The surface that the binder covers on its target, a eukaryotic ACB domain-containing protein, is formed mostly by helices, with aromatic and aliphatic side chains set among several lysines. The binder is a 70-residue minibinder that meets this surface mainly through its first helix. All structures and binding outcomes described here are computed, and none has been measured experimentally.

Target sequence: MANTGCQVTARAAICRFARFSVSRFLINLYTMSLDERFNKAAENVKNLKSKPSDEDLLELYGLFKQATVGDVNTSAPGLLDLKGKAKWNAWNGRKGLSQDQAKEQYIAKADSLVSSLGLA

Starting binder sequence: DSSSTEALELLFEAYMDLYFFQQEKEDGEVDPREVKKTLKEFRKRAKRINLSDEDREEFDQLEAGFENLI

Modelled complex:
Amino acid sequence: MANTGCQVTARAAICRFARFSVSRFLINLYTMSLDERFNKAAENVKNLKSKPSDEDLLELYGLFKQATVGDVNTSAPGLLDLKGKAKWNAWNGRKGLSQDQAKEQYIAKADSLVSSLGLA
Amino acid sequence: DSSSTEALELLFEAYMDLYFFQQEKEDGEVDPREVKKTLKEFRKRAKRINLSDEDREEFDQLEAGFENLI
Repeated sequence: MANTGCQVTARAAICRFARFSVSRFLINLYTMSLDERFNKAAENVKNLKSKPSDEDLLELYGLFKQATVGDVNTSAPGLLDLKGKAKWNAWNGRKGLSQDQAKEQYIAKADSLVSSLGLA
Repeated sequence: DSSSTEALELLFEAYMDLYFFQQEKEDGEVDPREVKKTLKEFRKRAKRINLSDEDREEFDQLEAGFENLI
């Protein structure tokens, strides 16, 4: 009798726990982690049907460095290094974003380019 | 995995630098010494990273792209 009552109560608790655990597990299976989404976005950018504009690529570069390193941690390049300066300025322009915020912005930009340019 | 992140950084940065050098070549302004220096730096980074076979293949393609500009 007490075992049957505990069994019913325990079954209900176990079912709720099991249902909650399975539901959370299924949510994890259906959602890629932020890092997985970021890695996929970086792969997609390299596989666009058309080359993005210089401006779009520099934006992606700055977000990528902010996402993987964080705030700019190098000195600005010399005045004659125009390419290095453009890359550094793109990175420095994202100073203050958290690495996670930069990943989200990179993904959003990459998805926009996939929509406009298509994947190869 | 930190080696996966390092590979991603290497490949994306190499892709970007190759793209800009290719634009410079189209403009007639590419400096082969800067291309060679940049490729040397990427090769050094690649040597320190345990690249997967797929990532190594991608890096080899990028490397060939740099070499075409030298």

Each step changes binder residues in the baseline, the best design up to that point.

## Step 1: positions 12, 13 and 16

The changes are Phe12 to His, Glu13 to Asp and Met16 to Ile, all in the first helix. Phe12 rests against target Val45, Leu60, Phe64 and Tyr106, Glu13 forms a salt bridge with target Lys65, and Met16 touches target Leu57 and Tyr61.

The variant far outperforms the starting design in silico and becomes the baseline. His12 touches target Phe64 and Tyr106 and adds a hydrogen bond to the latter, Asp13 keeps the salt bridge, and Ile16 lies against target Tyr61. Giving the tyrosine a polar partner may help, but the changes cannot be credited separately.

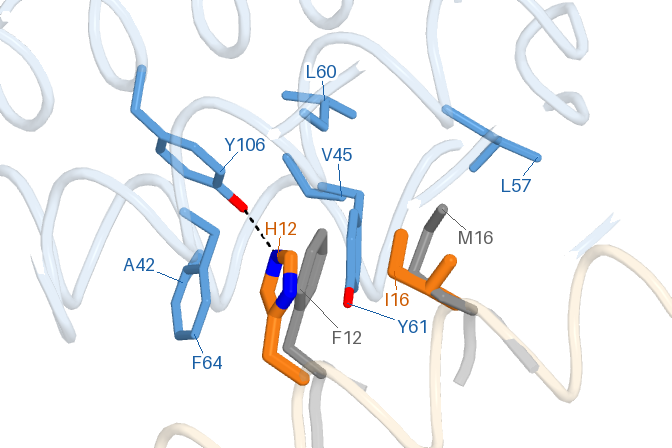
Phe12 to His and Met16 to Ile near target Tyr61, Phe64 and Tyr106, with old side chains gray, new ones orange and target residues blue. Dashes in these pictures mark polar contacts in a single prediction; the discussion ignores those that don't recur across predictions.

## Step 2: positions 13 and 19

Asp13 to Gln is paired with Tyr19 to Ile. Asp13 bridges to target Lys65, while Tyr19 lies along target Lys51 and Leu57.

By the model, this design is far less likely to bind, and it is dropped. No reliable complex is predicted, so contacts cannot show whether the lost charge or the lost ring matters more.

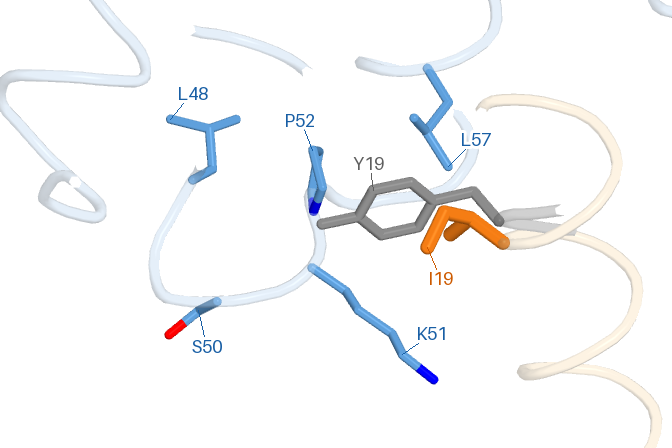
Tyr19 to Ile, with target Lys51, Pro52 and Leu57.

## Step 3: positions 20 and 23

This step changes Phe20 to Leu and Gln23 to Arg. Phe20 contacts target Asp54, Leu57, Leu58 and Lys83, whereas Gln23 only grazes target Lys51 and Asp54.

The modelled interaction gets stronger, and both changes are kept. Arg23 forms a salt bridge with target Asp54 and a hydrogen bond to the backbone of target Pro52. Leu20 retains the old contacts except target Leu58, and binder Leu8 leaves target Phe38. The new polar links plausibly outweigh these losses, though the leucine may also contribute.

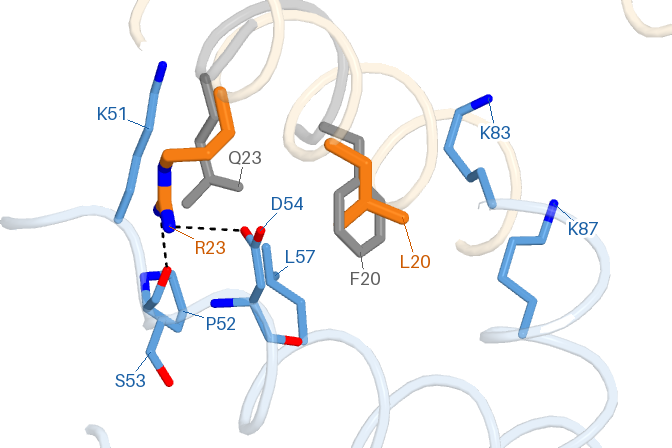
Phe20 to Leu and Gln23 to Arg, with target Pro52, Asp54, Leu57 and Lys83.

## Step 4: position 13

The single change is Asp13 to Leu. In the current baseline, Asp13 makes only glancing contact with target Tyr61 and Lys65.

The variant ranks far lower and is discarded. Leu13 fits against target Tyr61, Phe64 and Lys65, and binder His12 reaches target Ala42, but binder Glu9 and Ile16 lose their packing with target Thr68 and Leu57, respectively. A negative charge near the lysine seems to be worth more than added hydrophobic contact.

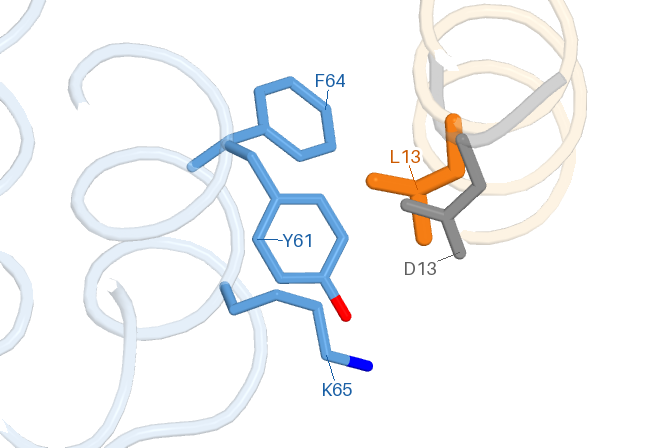
Asp13 to Leu, with target Tyr61, Phe64 and Lys65.

## Step 5: position 12

His12 to Tyr replaces the ring that touches target Phe64 and hydrogen-bonds to target Tyr106.

This design is predicted to bind much more weakly, so histidine stays. Tyr12 preserves those interactions and adds target Ala42. Farther along, binder Leu20 leaves target Asp54, and the hydrogen bond to target Pro52 passes from binder Arg23 to Tyr19. The larger ring may disturb how the whole helix sits.

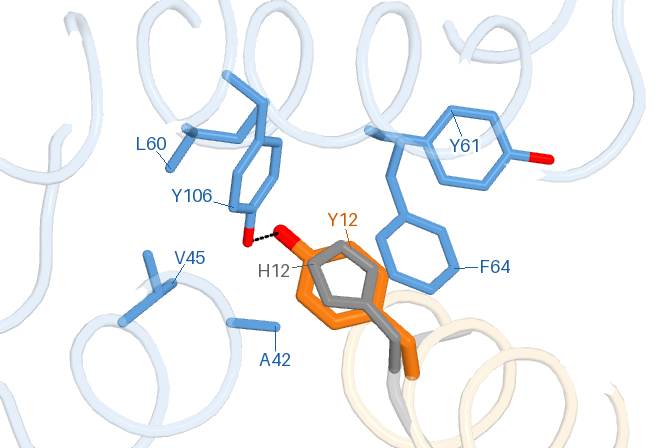
His12 to Tyr, with target Ala42, Phe64 and Tyr106.

## Step 6: positions 17 and 58

Asp17 to Gly accompanies Glu58 to Lys in the third helix. Asp17 forms a salt bridge with target Lys87, and Glu58 forms one with target Lys46 while lying near the like charge of target Glu43.

The pair underperforms heavily in silico and is not retained. Gly17 has no lasting contact, and binder Leu20 loses target Lys83. Lys58 pairs with target Glu43 but faces target Lys46, trading one repulsion for another. Losing both original bridges probably hurts, and glycine may also destabilize the helix.

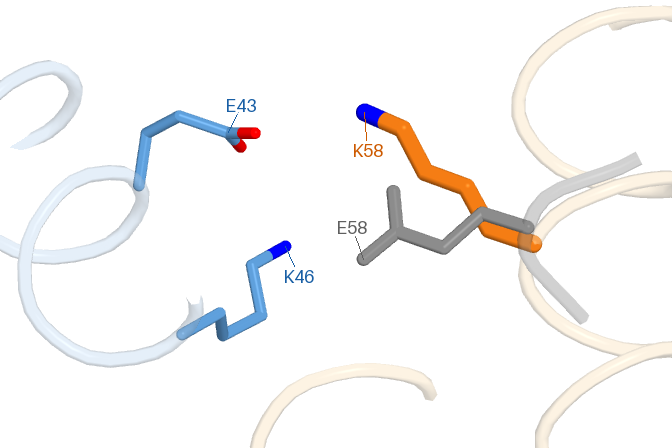
Glu58 to Lys, with target Glu43 and Lys46.

## Step 7: positions 12, 19 and 23

Here the changes are His12 to Lys, Tyr19 to Trp and Arg23 to Lys. On the target, Phe64 and Tyr106 meet the histidine; Lys51, Pro52 and Leu57 meet the tyrosine; and Pro52 and Asp54 meet the arginine.

The design ranks far lower, leaving the baseline in place. Its position on the target is too uncertain for contacts to explain the loss or single out a change.

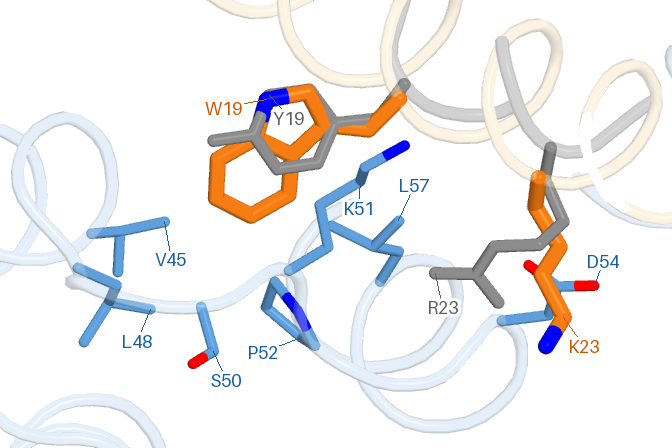
Tyr19 to Trp and Arg23 to Lys, with target Lys51, Pro52, Asp54 and Leu57.

## Step 8: positions 9 and 19

Glu9 to Leu is combined with Tyr19 to Asp. Glu9 touches target Phe64 and hydrogen-bonds to target Thr68, and Tyr19 covers target Lys51, Pro52 and Leu57.

The modelled interaction gets much weaker, and neither change is kept. The binder docks differently, with Leu9 against target Lys51 and Leu57, and Asp19 just brushing target Phe64 and Thr68. Exchanging the acidic and hydrophobic character of these sites may spoil the original fit.

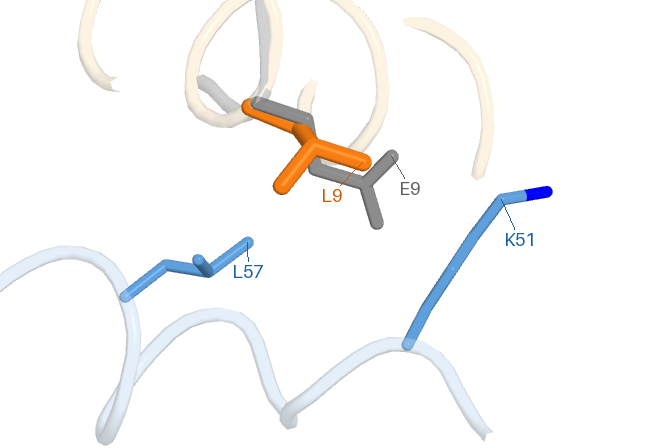
Glu9 to Leu near target Lys51 and Leu57, with the old binder superimposed on the new pose.

## Step 9: positions 1 and 24

The changes are Asp1 to Ala and Glu24 to Arg. Asp1, in the terminal loop, has no persistent partner, and Glu24 only skims target Lys83.

The variant ranks about level with the baseline and is not adopted. Ala1 remains free and Arg24 marginal, which probably explains the indifference. Elsewhere, binder Asp17 gains a salt bridge with target Lys83, while binder Glu34 approaches the like charge of target Asp81.

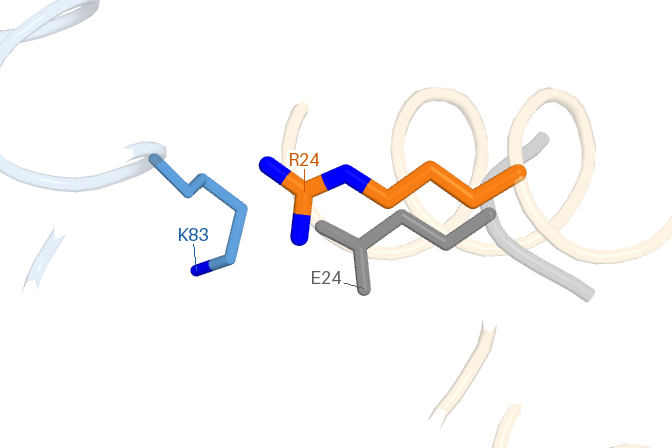
Glu24 to Arg, with target Lys83.

## Step 10: positions 12 and 15

His12 to Gly comes with Tyr15 to Asp. His12 engages target Phe64 and Tyr106, while Tyr15 leans on target Lys46 and hydrogen-bonds to its backbone.

Binding becomes far less likely, by the model, and the baseline stands. With no dependable pose, there are no new contacts to interpret. Removing both rings may simply leave too little surface to hold the helix in place.

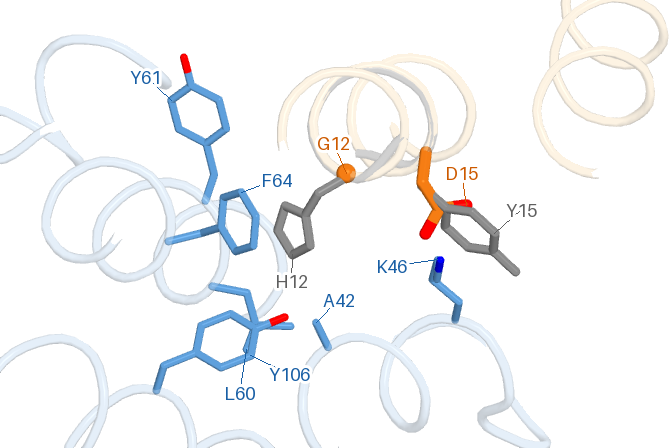
His12 to Gly and Tyr15 to Asp, with the variant overlaid on the earlier pose near target Lys46, Phe64 and Tyr106.

## Step 11: positions 13 and 15

This step changes Asp13 to Val and Tyr15 to Trp. Asp13 lies just within reach of target Tyr61 and Lys65, and Tyr15 contacts target Lys46.

The variant underperforms in silico and is set aside. Val13 touches target Tyr61, and Trp15 spans target Val45, Lys46 and Leu57. Binder Glu9 trades its packing against target Thr68 for a salt bridge with target Lys65. Step 4 makes the lost aspartate a likely cause, but the tryptophan's own effect is unresolved.

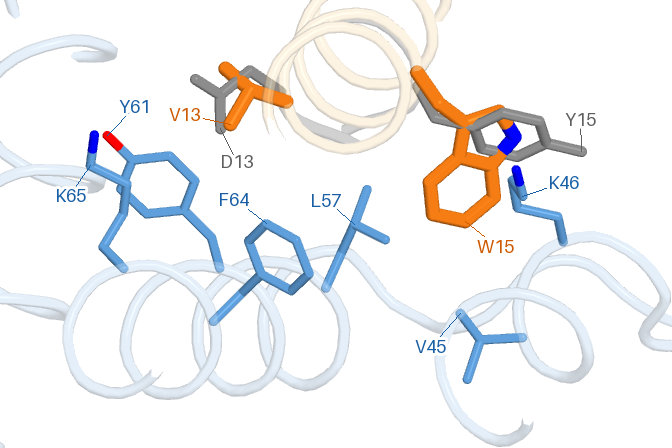
Tyr15 to Trp and Asp13 to Val, with target Val45, Lys46, Leu57 and Tyr61.

## Step 12: position 17

Asp17 to Asn neutralizes the side chain that pairs with target Lys87 while preserving its size.

Predicted binding is much weaker, so aspartate remains. Asn17 still touches the lysine but cannot form a salt bridge. New bridges from binder Asp13 and Glu34 to target Lys87 and Lys83, respectively, do not compensate, which suggests that the charge is needed at position 17 itself.

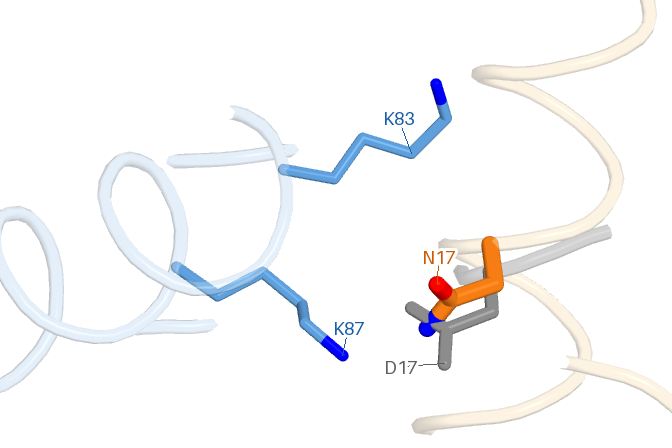
Asp17 to Asn, with target Lys83 and Lys87.

## Step 13: positions 20, 22 and 58

The changes are Leu20 to Phe, Gln22 to Leu and Glu58 to Asn. Leu20 contacts target Asp54, Leu57 and Lys83, Gln22 rests on target Lys51, and Glu58 bridges to target Lys46.

The design ranks lower and is not carried forward. Phe20 regains target Leu58, but Leu22 and Asn58 hardly reach their lysines, and binder Arg23 sits less snugly against target Asp54. The missing salt bridge to target Lys46 is one possible cause among several.

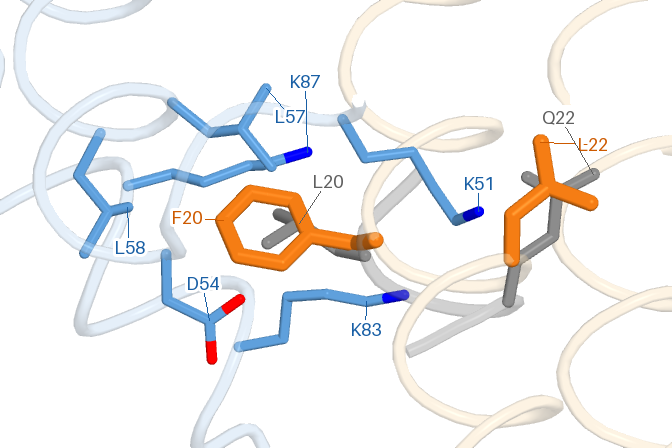
Leu20 to Phe and Gln22 to Leu, with target Lys51, Asp54, Leu58 and Lys83.

## Step 14: position 15

Tyr15 to Phe removes the hydroxyl from a residue that lies against target Lys46 and hydrogen-bonds to its backbone.

The variant is predicted to bind more tightly and becomes the baseline. Phe15 gives up the hydrogen bond but contacts target Val45, Lys46 and Leu57, and binder Glu58 is no longer close to target Glu43. Without a hydroxyl to satisfy, the ring probably settles better into this nonpolar patch.

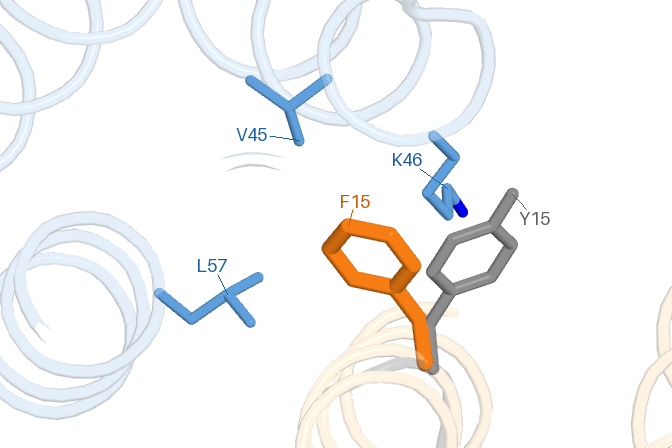
Tyr15 to Phe, with target Val45, Lys46 and Leu57.

## Step 15: position 6

Glu6 to Gln alters a first-helix residue that has no stable contact with the target.

The modelled interaction is essentially unchanged, and the baseline keeps Glu6. Gln6 also finds no partner, so this charge appears to matter little.

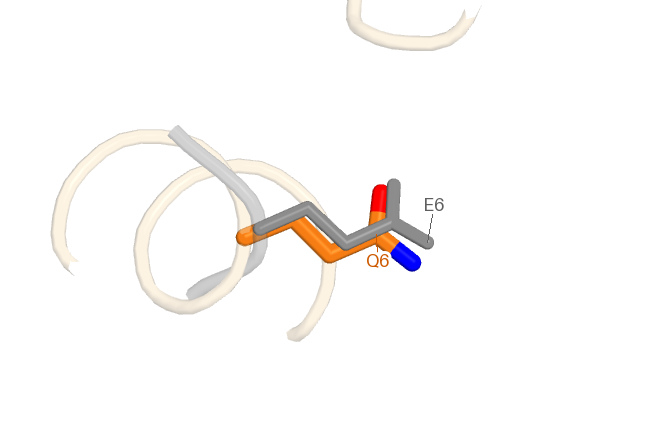
Glu6 to Gln, with no target residue near enough to be drawn.

## Step 16: positions 19 and 23

Tyr19 to Leu is paired with Arg23 to Asn. Tyr19 touches target Lys51, Pro52 and Leu57, while Arg23 hydrogen-bonds to the target Pro52 backbone and bridges to target Asp54.

Together they outperform the baseline in silico, and both are kept. Leu19 holds target Lys51 and Leu57, and Asn23 hydrogen-bonds to both of the arginine's partners. Binder Glu9 and Phe15 lose contact with target Phe64 and Leu57, respectively. Shorter side chains may fit more comfortably beside the target's loop, although neither change is tested alone.

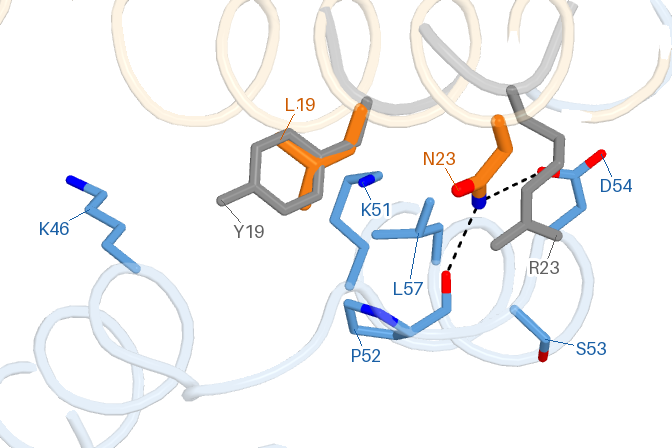
Arg23 to Asn and Tyr19 to Leu, with target Lys51, Pro52, Asp54 and Leu57.

## Step 17: positions 21 and 23

This step changes Phe21 to Asp and Asn23 to Arg. Phe21 lies against target Lys83, and Asn23 hydrogen-bonds to target Pro52 and Asp54.

The variant is predicted to bind more weakly and is dropped. Asp21 and Arg23 form salt bridges with target Lys83 and Asp54, respectively, but binder Gln22 leaves target Lys51 and binder Glu58 again nears target Glu43. The new ion pairs may not repay the loss of ring contact with the lysine, though either change could be responsible.

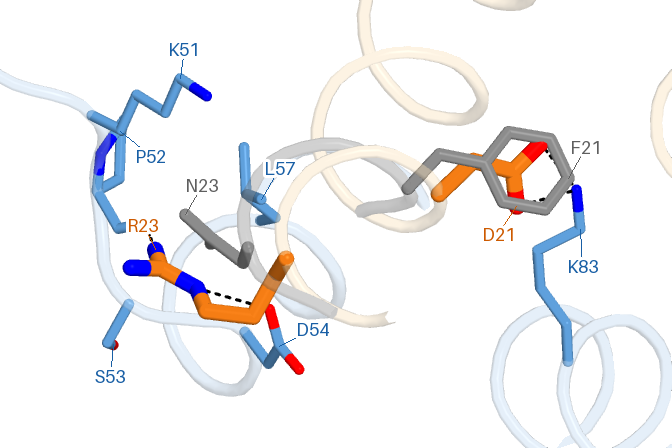
Asn23 to Arg and Phe21 to Asp, with target Pro52, Asp54 and Lys83.

## The resulting design

The best design overall comes from step 16 and far outperforms the start in silico, with a confidently predicted interface. It carries Phe12 to His, Glu13 to Asp, Tyr15 to Phe, Met16 to Ile, Tyr19 to Leu, Phe20 to Leu and Gln23 to Asn.

Final binder sequence: DSSSTEALELLHDAFIDLLLFQNEKEDGEVDPREVKKTLKEFRKRAKRINLSDEDREEFDQLEAGFENLI

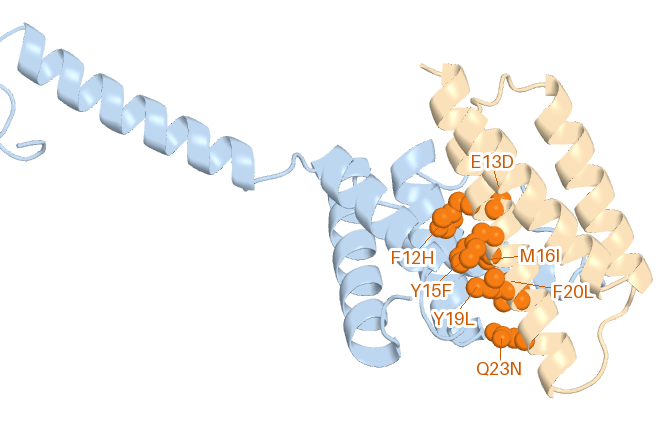
The final complex, with the target pale blue, the binder pale orange and side chains that differ from the start as orange spheres.

The predictions favor a helix with histidine at position 12, set against target Phe64 and hydrogen-bonded to target Tyr106, followed by a hydrophobic strip. Binder Phe15 covers target Val45 and Lys46, binder Ile16, Leu19 and Leu20 gather around target Leu57, and binder Phe21 meets target Lys83. Position 23 is best served by a side chain that hydrogen-bonds to target Asp54 and the Pro52 backbone. The preferences at positions 16, 19, 20, 21 and 23 rest on combined changes and are less certain.

Around this strip, the predictions favor acids facing the target's lysines: binder Asp13 near Lys65, binder Asp17 at Lys87 and, more tentatively, binder Glu58 at Lys46. They argue against neutralizing these acids, putting tyrosine at position 12, or placing aspartate in the hydrophobic strip, even where such changes add contacts.